Interviewer: The target is an Rha family transcriptional regulator from Oscillospiraceae: MDDIKNYNPAEAETLDSREVAEMVGKQHKHLLRDINGYIENMKQGTEPKVGLSAAELKIEPSEFFIPSTYTDSTGRELPCFLVTKKGCEFIANKLTGEKGTKFTHLISLLFLIH

The starting nanobody, numbered sequentially, is: QVQLVETGGGLVQAGGSLRLSCAASGREVNFLILAWFRQAPGTEREFVALILRHDTTAYADSVKGRFVISRDNDKNMAYLQMNSLKSEDTAIYYCGAFNLNNVRSGGLFDSFAYWGQGTQVTVSS

Predicted structure:
């Protein structure tokens, strides 16, 4: 348990959704709504380009978005996600134009830092 | 307009510790990414550590477990606690800062828009 934070290697394994929100220029609450929608779509198989349910494709939402929490300045525990590389790439595919290009460049560099 | 100033460098014996500080002043200095790089004579500048606004961190393998980066967003400060220093840690240490509007083609670290002048760290045996 102790020193788990001290084992953070040169490459990031996940990004806190608050960091992702800043990188894509969204309020955190709006990103959480989007992610919850993505998770729901994965469970129902409503993703237009797949046409199959998540169970039939063996898609696990936790491979993309891991539920977590953080403590705000008042000491309250609030929800967030730890966003994996797959989750960041999923989000990048939902972005258009310069925001998508810049975000994609950022996540590729952050997940490759050694 | 924007200025980064490193302090805390100096001469220290191997096994010792130093704490570097990076003070940001100017407009819009709550940077998305603050980072430390270092450069020894005859080498290319190398990544040491970075920290994002919500304390996500990453370290180079050569410093993992020995160095700890932190930031104070209220004071616009970044810190590098360097422990168990080795002679190979001898270098000029630079603080760099990055925001999204600085993203360029090329590598992430090529997009750092602001750099300090550096502070010398010398580790003697």
């Amino acid at each position: 348990m102790d020193d788990i934070k001290n084992y953070n290697p040169a490459e990031a394994e996940t990004l806190d959704s608050r960091e992702v929100a800043e990188m894509v220029g969204k309020q955190h609450k709006h990103l959480l709504r989007d992610i919850n929608g993505y998770i729901e779509n994965m469970k129902q198989g409503t993703e237009p380009k797949v046409g199959l349910s998540a169970a039939e494709l063996k898609i696990e939402p936790s491979e993309f978005f891991i539920p977590s929490t953080y403590t705000d300045s008042t000491g309250r525990e609030l929800p967030c996600f730890l966003v994996t590389k797959k989750g960041c790439e999923f989000i990048a595919n939902k972005l258009t134009g310069e925001k998508g290009t810049k975000f994609t460049h950022l996540i590729s560099l952050l997940f490759l830092i050694h | 307009q924007v200025q980064l100033v490193e302090t805390g460098g100096g001469l220290v014996q191997a096994g010792g510790s130093l704490r570097l500080s990076c003070a940001a002043s100017g407009r819009e200095v709550n940077f998305l990414i603050l980072a430390w790089f270092r450069q020894a004579p005859g080498t290319e500048r190398e990544f040491v550590a970075l920290i994002l606004r919500h304390d996500t961190t990453a370290y180079a393998d050569s410093v993992k477990g020995r160095f700890v980066i932190s930031r104070d967003n209220d004071k616009n400060m970044a810190y590098l606690q360097m422990n168990s220093l080795k002679s190979e840690d001898t270098a000029i240490y630079y603080c760099g800062a990055f925001n999204l509007n600085n993203v360029r083609s090329g590598g992430l670290f090529d997009s750092f828009a602001y750099w300090g002048q550096g502070t010398q760290v010398t580790v003697s045996s």

Designer: Every structure and binding outcome here is a prediction from a modeled interface, not a measurement.

Interviewer: How does valine in place of Leu50, with lysine in place of Phe109, alter the interaction?

Designer: The predicted interaction is diminished, so the starting nanobody remains the working design. In CDR2, valine still meets target Ile113 as leucine does, and position 109 in CDR3 has no lasting contact either way. The contacts don't explain the loss.

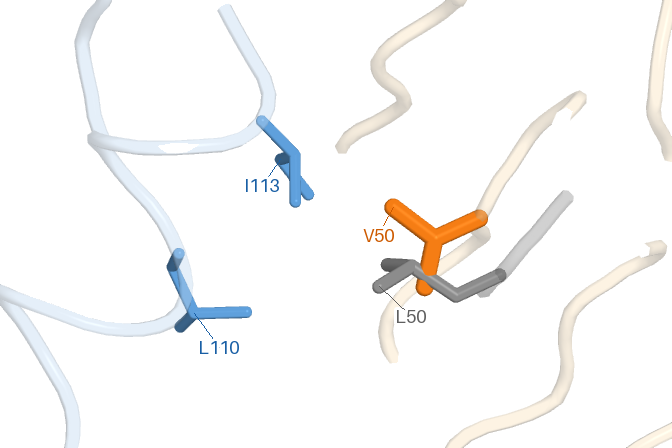
Valine in place of Leu50 near target Leu110 and Ile113, with the old side chain gray, the new one orange and target residues blue. Each close-up shows one of several predicted models, with close polar atoms joined by dashes; the text follows the consensus of the predictions, so the two can differ.

Interviewer: With glutamate in place of Asp55 and alanine in place of Gly106, would binding suffer?

Designer: No, predicted binding holds about steady, and neither mutation is kept. Position 55 goes from grazing target Glu19 to a backbone hydrogen bond with it, while position 106 still only skims target His105 and Leu109.

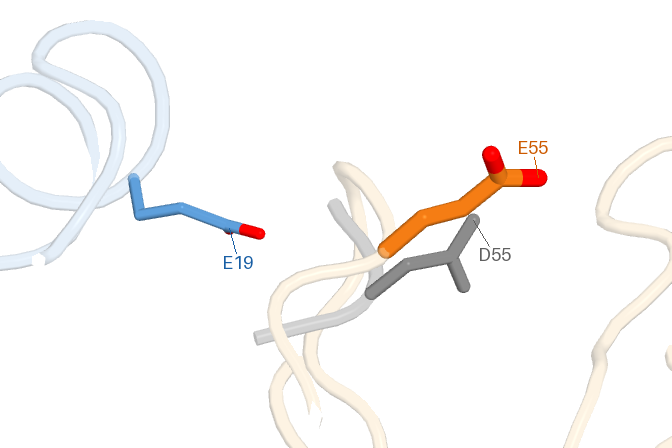
Glutamate in place of Asp55, beside target Glu19.

Interviewer: Would aspartate in place of Leu52, with valine in place of Leu108, compromise the hold?

Designer: Yes, severely, by prediction, and no reliable bound arrangement emerges. Leu52 rests against target Glu19, and Leu108 against target Ile113. Aspartate may be repelled by that glutamate, though the shorter valine could also contribute.

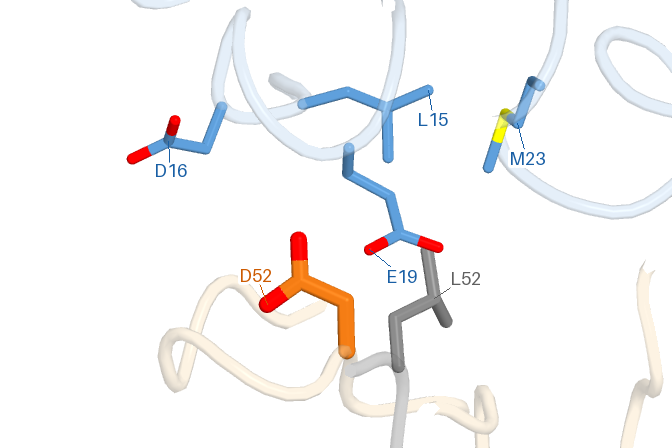
Aspartate in place of Leu52, with target Leu15, Asp16, Glu19 and Met23.

Interviewer: Is binding preserved with phenylalanine in place of Leu32?

Designer: Preserved and improved in the model, making this the working design. In CDR1, leucine hardly reaches target Glu22 and Met23, whereas the ring lies against both and Glu19. The binder shifts, and its Leu100 also meets Glu22. The broader side chain probably fills space along this helix.

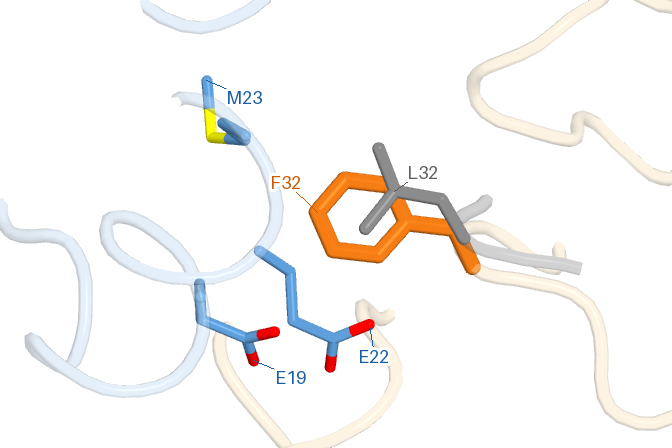
Phenylalanine in place of Leu32, with target Glu19, Glu22 and Met23.

Interviewer: With tyrosine in place of Phe32 and proline in place of Arg53, does it bind more or less avidly?

Designer: Less avidly, the prediction suggests, so Phe32 and Arg53 stay. Tyrosine makes no stable contact, and proline cannot form arginine's salt bridge to target Glu22. Binder Leu100 also loses Glu22 and a backbone hydrogen bond to target Lys102. Either mutation could be responsible.

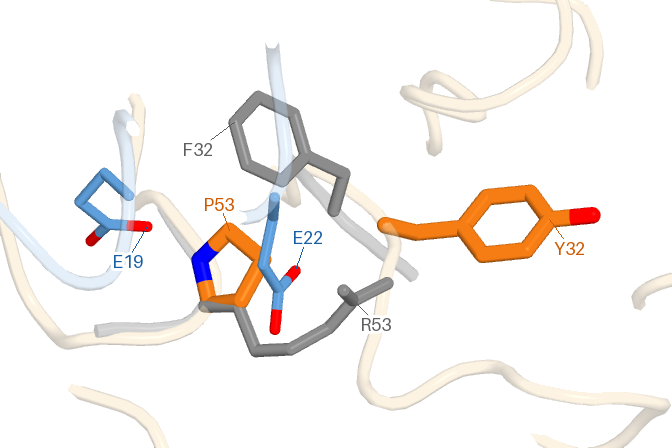
Tyrosine in place of Phe32 and proline in place of Arg53 near target Glu19 and Glu22, with the old binder overlaid on the new pose.

Interviewer: What do glutamine in place of Asp55 and leucine in place of Thr56 do to the interaction?

Designer: It is greatly diminished in the model, with no dependable pose. Asp55 has a backbone hydrogen bond to target Glu19, while Thr56 touches target Leu15 and hydrogen-bonds to Glu19 and the Asp16 backbone. Since position 55 tolerates glutamate, I suspect the loss of threonine's hydroxyl.

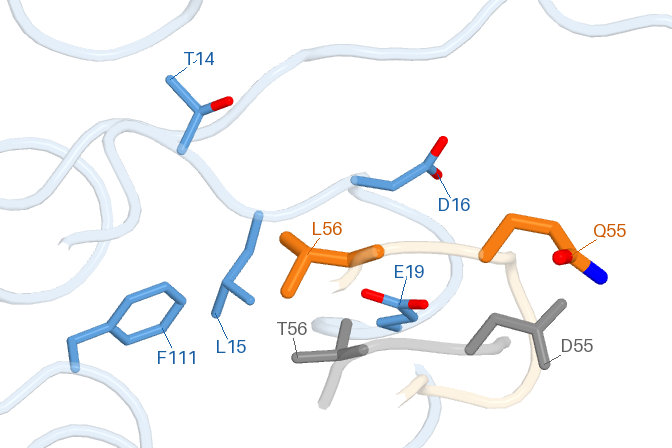
Leucine in place of Thr56 and glutamine in place of Asp55, with target Leu15, Asp16 and Glu19.

Interviewer: If we have arginine in place of Val103 and aspartate in place of Ser105, does binding suffer?

Designer: Yes, it is predicted to suffer, and both are dropped. Valine's contact with target Leu106 gives way to arginine brushing Lys102, and aspartate loses serine's faint touch on target His105. A positive charge may sit poorly beside that lysine.

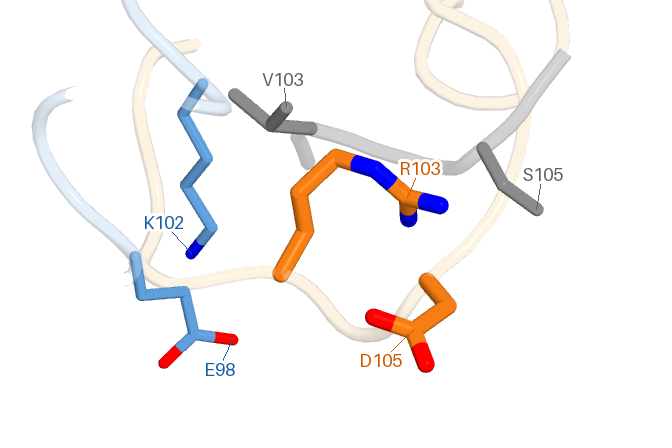
Arginine in place of Val103 and aspartate in place of Ser105 near target Glu98 and Lys102, with the old binder overlaid on the new pose.

Interviewer: Would isoleucine in place of Phe32, with asparagine in place of Ser105, loosen the hold?

Designer: Yes, the predicted hold weakens. Isoleucine only grazes target Glu22, seemingly lacking the ring's reach, and position 105 remains marginal. Binder Arg53 gains a backbone hydrogen bond to target Glu19, but Thr56 loses its bond to target Asp16, and Leu100 leaves Glu22.

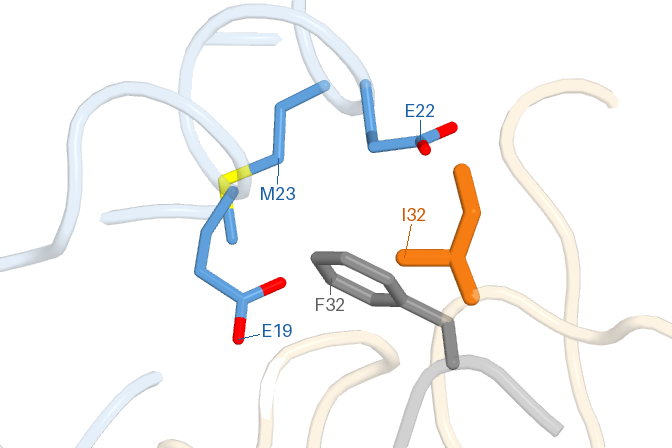
Isoleucine in place of Phe32, with target Glu19, Glu22 and Met23.

Interviewer: Is binding preserved with phenylalanine in place of Ala58?

Designer: No, predicted binding is reduced, so alanine stays. Alanine scarcely reaches target Ile113, while this CDR2 ring meets Leu15, Leu110 and Ile113. However, the binder shifts, adding contacts elsewhere but pulling Phe32 off target Glu19, Glu22 and Met23. That loss may outweigh the gains.

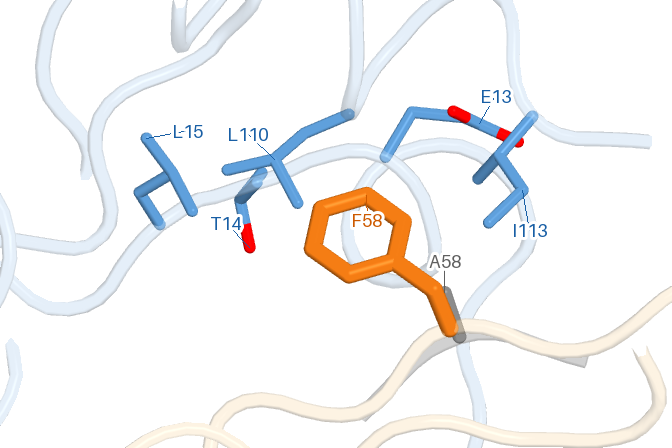
Phenylalanine in place of Ala58, with target Leu15, Leu110 and Ile113.

Interviewer: With glycine in place of Arg53 and isoleucine in place of Leu108, is binding more or less avid?

Designer: Far less avid, by prediction. Glycine trades the salt bridge with target Glu22 for a backbone hydrogen bond to Glu19, and position 108 moves from target Ile113 to Tyr7 and Leu109. The pose shifts, and binder His54, Thr56 and Leu100 lose hydrogen bonds, so the damage appears widespread.

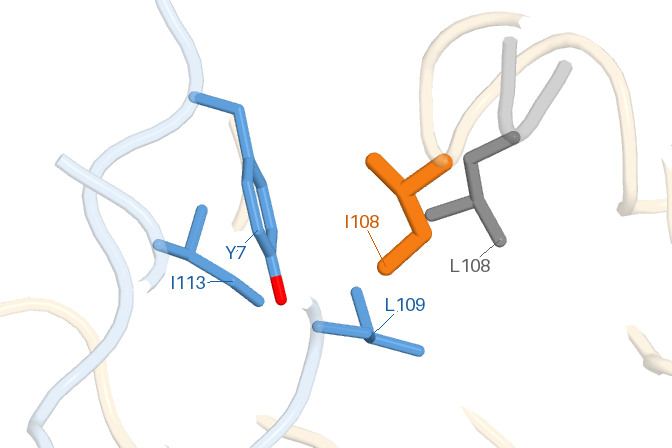
Isoleucine in place of Leu108, with target Tyr7, Leu109 and Ile113.

Interviewer: How does lysine in place of Leu52 alter the interaction?

Designer: The predicted interaction is sharply diminished, with no trustworthy pose. Leucine sits between target Glu19 and Leu110. Lysine might seem a partner for the glutamate, but this partly hydrophobic spot apparently dislikes charge, consistent with the aspartate round.

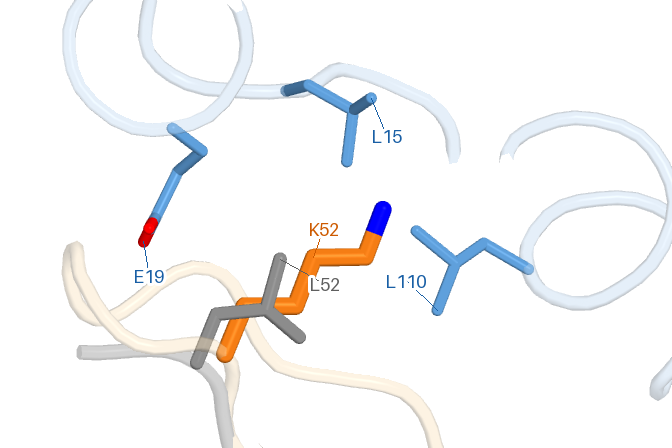
Lysine in place of Leu52, overlaid on the earlier pose near target Leu15, Glu19 and Leu110.

Interviewer: Would binding suffer with leucine in place of Phe32 and asparagine in place of His54?

Designer: Yes, heavily, in the prediction, which finds no convincing complex. This removes both the Phe32 ring and the histidine that lies against target Arg18 and Glu19 and hydrogen-bonds to Glu22. The starting design manages with Leu32, so asparagine probably adds to the harm.

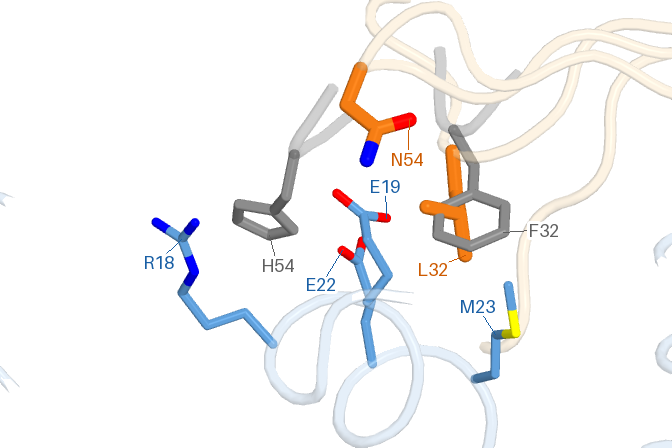
Leucine in place of Phe32 and asparagine in place of His54, with target Arg18, Glu19, Glu22 and Met23.

Interviewer: Would histidine in place of Phe32 compromise the hold?

Designer: Yes, the modeled hold weakens, and phenylalanine stays. Histidine hydrogen-bonds to target Glu19 and Glu22 but loses Met23. Those bonds compete with water and may not repay the lost nonpolar contact.

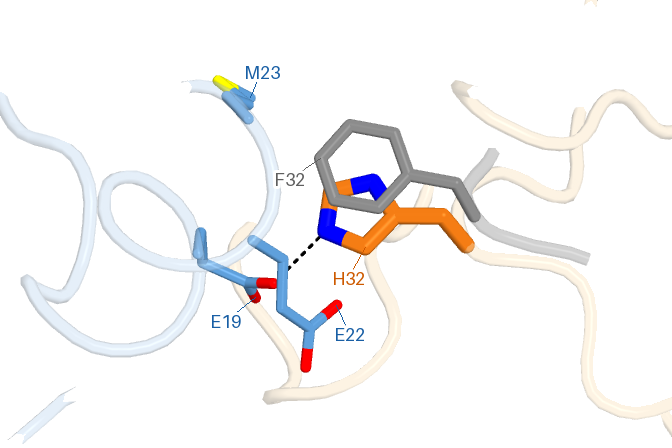
Histidine in place of Phe32, with target Glu19, Glu22 and Met23.

Interviewer: Is binding preserved with phenylalanine in place of both His54 and Ala58?

Designer: Preserved and improved, by prediction, and both enter the working design. Phe54 gives up the hydrogen bond to target Glu22 but lies across Arg18, Glu19 and Glu22, keeping the backbone bond to Glu19. Phe58 reaches target Leu15, Leu110 and Ile113, and binder Arg53 and Gly106 gain backbone hydrogen bonds. Since Phe58 alone scores worse, the benefit seems to need Phe54, perhaps through the pairing.

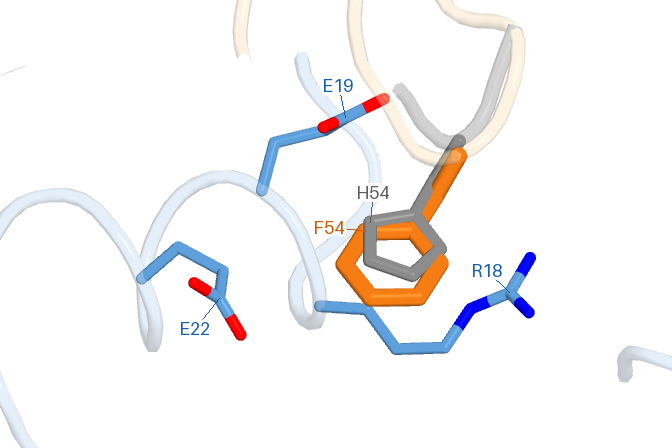
Phenylalanine in place of His54, with target Arg18, Glu19 and Glu22.

Interviewer: With phenylalanine in place of Leu52 and glutamine in place of Ser111, does it bind more or less avidly?

Designer: More avidly, the model suggests, and both carry forward. Phe52 keeps target Glu19 and Leu110 and adds Leu15, while Gln111 in CDR3 reaches target Leu109, where serine has no steady partner. Binder Arg53 loses its backbone bond. Either new contact could explain the gain.

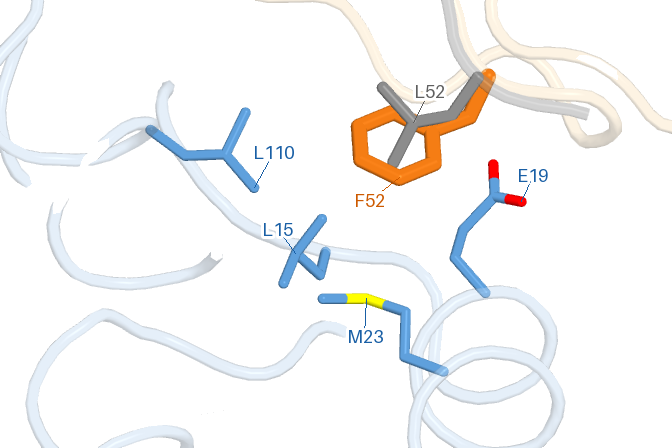
Phenylalanine in place of Leu52, with target Leu15, Glu19, Met23 and Leu110.

Interviewer: How do leucine in place of Phe54 and alanine in place of Val103 alter the interaction?

Designer: It is greatly diminished in the prediction. Leucine loses target Glu22, and alanine loses valine's contact with target Lys102. Binder Asp55 and Thr56 also lose hydrogen bonds, suggesting that the ring helps seat CDR2, though the mutations aren't separated.

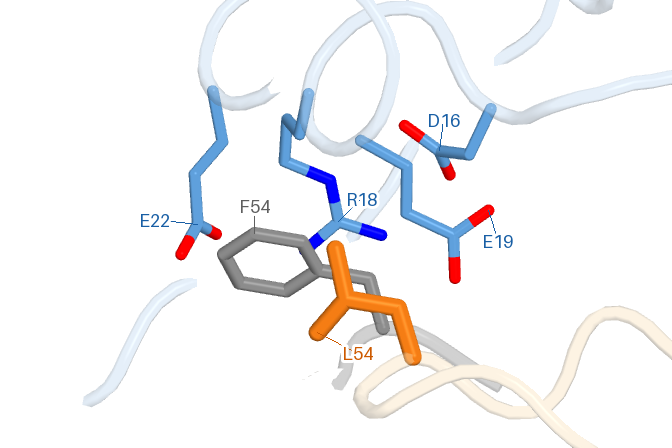
Leucine in place of Phe54, with target Asp16, Arg18, Glu19 and Glu22.

Interviewer: Would binding suffer with glutamine in place of Phe58?

Designer: Yes, predicted binding drops, so the ring stays. It covers target Glu13, Leu15, Leu110, Phe111 and Ile113, whereas glutamine offers a hydrogen bond to the Leu110 backbone. Binder Leu50 also loses Leu110. In this design, the patch seems to favor nonpolar bulk.

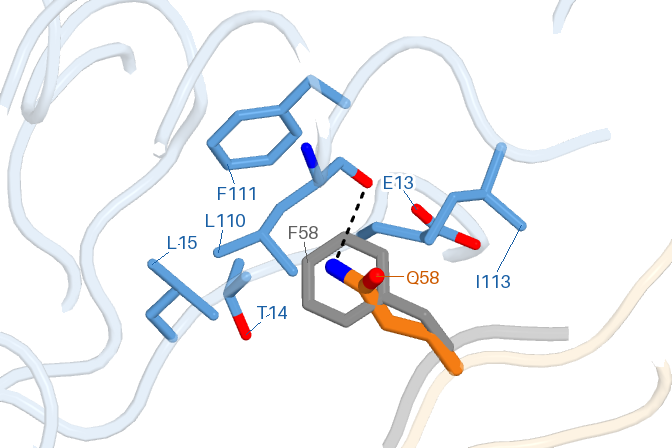
Glutamine in place of Phe58, with target Glu13, Leu15, Leu110, Phe111 and Ile113.

Interviewer: Would serine in place of Gly106, with phenylalanine in place of Leu108, compromise the hold?

Designer: Unlikely; the predicted hold is about the same, and neither is kept. Serine retains the backbone bond to target His105, binder Ser105 gains one, and Phe108 adds target Leu109 to Ile113. But binder Leu50 loses target Leu110 and Phe58 loses Ile113, perhaps cancelling the gains.

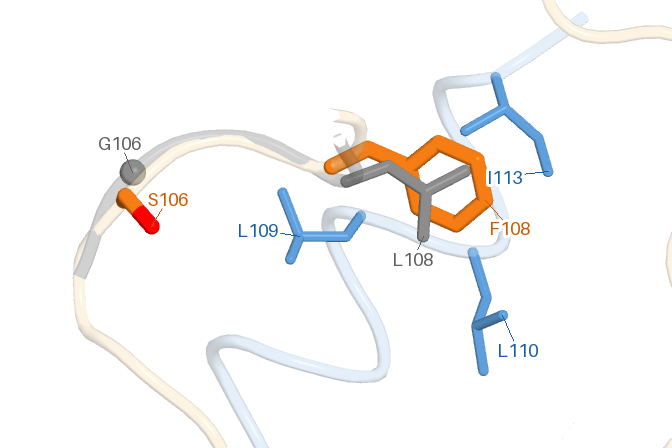
Phenylalanine in place of Leu108 and serine in place of Gly106, with target Leu109, Leu110 and Ile113.

Interviewer: Is binding preserved with asparagine in place of Phe52 and aspartate in place of Phe54?

Designer: No, predicted binding is greatly reduced, without a credible pose. Small polar groups replace rings covering target Leu15, Arg18, Glu19, Glu22 and Leu110, and aspartate may also repel the glutamates.

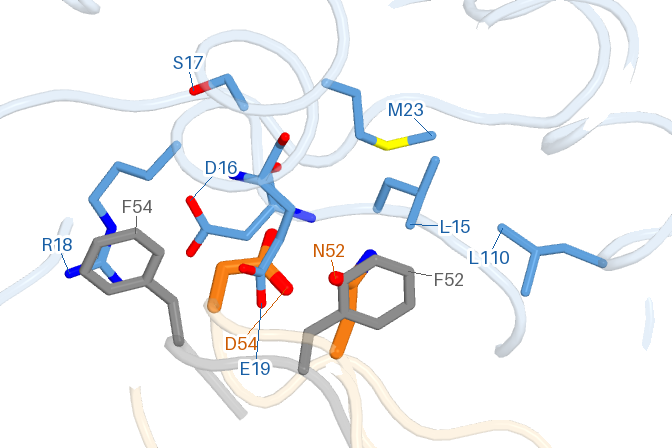
Asparagine in place of Phe52 and aspartate in place of Phe54, overlaid on the earlier pose near target Leu15, Arg18, Glu19 and Leu110.

Interviewer: Which design comes out best overall?

Designer: The one carrying Phe32, Phe52, Phe54, Phe58 and Gln111. It has a confidently modeled interface and is predicted to bind far better than the start: QVQLVETGGGLVQAGGSLRLSCAASGREVNFFILAWFRQAPGTEREFVALIFRFDTTFYADSVKGRFVISRDNDKNMAYLQMNSLKSEDTAIYYCGAFNLNNVRSGGLFDQFAYWGQGTQVTVSS

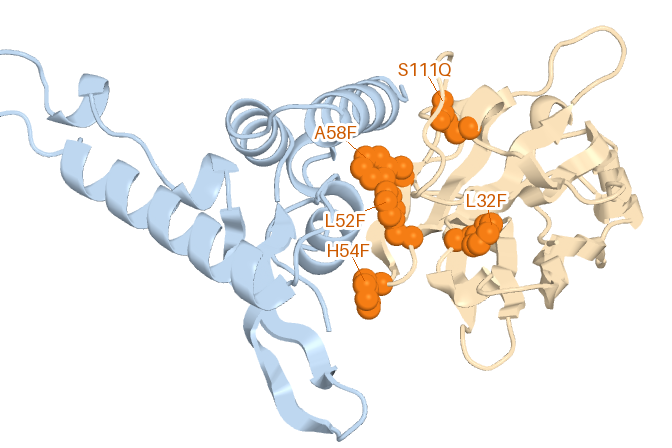
The final complex, with the target pale blue, the binder pale orange and side chains that differ from the start as orange spheres.

Interviewer: What does this target want from a binder?

Designer: The predictions favor aromatic bulk in CDR2: Phe54 across target Arg18, Glu19 and Glu22, with Phe52 and Phe58 against Leu15 and Leu110. Phe58 helps only in the designs that also carry Phe54. Phenylalanine is also preferred at binder position 32, although it isn't among the final design's main contacts.

They favor keeping Thr56 for hydrogen bonds to target Asp16 and Glu19, and Arg53 for its salt bridge to Glu22. Nonpolar binder side chains complete the interface: Phe47 and Leu108 on target Ile113, Leu50 on Leu110, Phe98 on Leu106, Leu100 on Met23, and Val103 on Lys102.

They disfavor charge at binder position 52, smaller side chains at 54, and trading the rings at 32 or 58 for hydrogen bonds. Even beside the target's glutamates, broad nonpolar contact tends to fare better, provided it doesn't displace the contacts already there.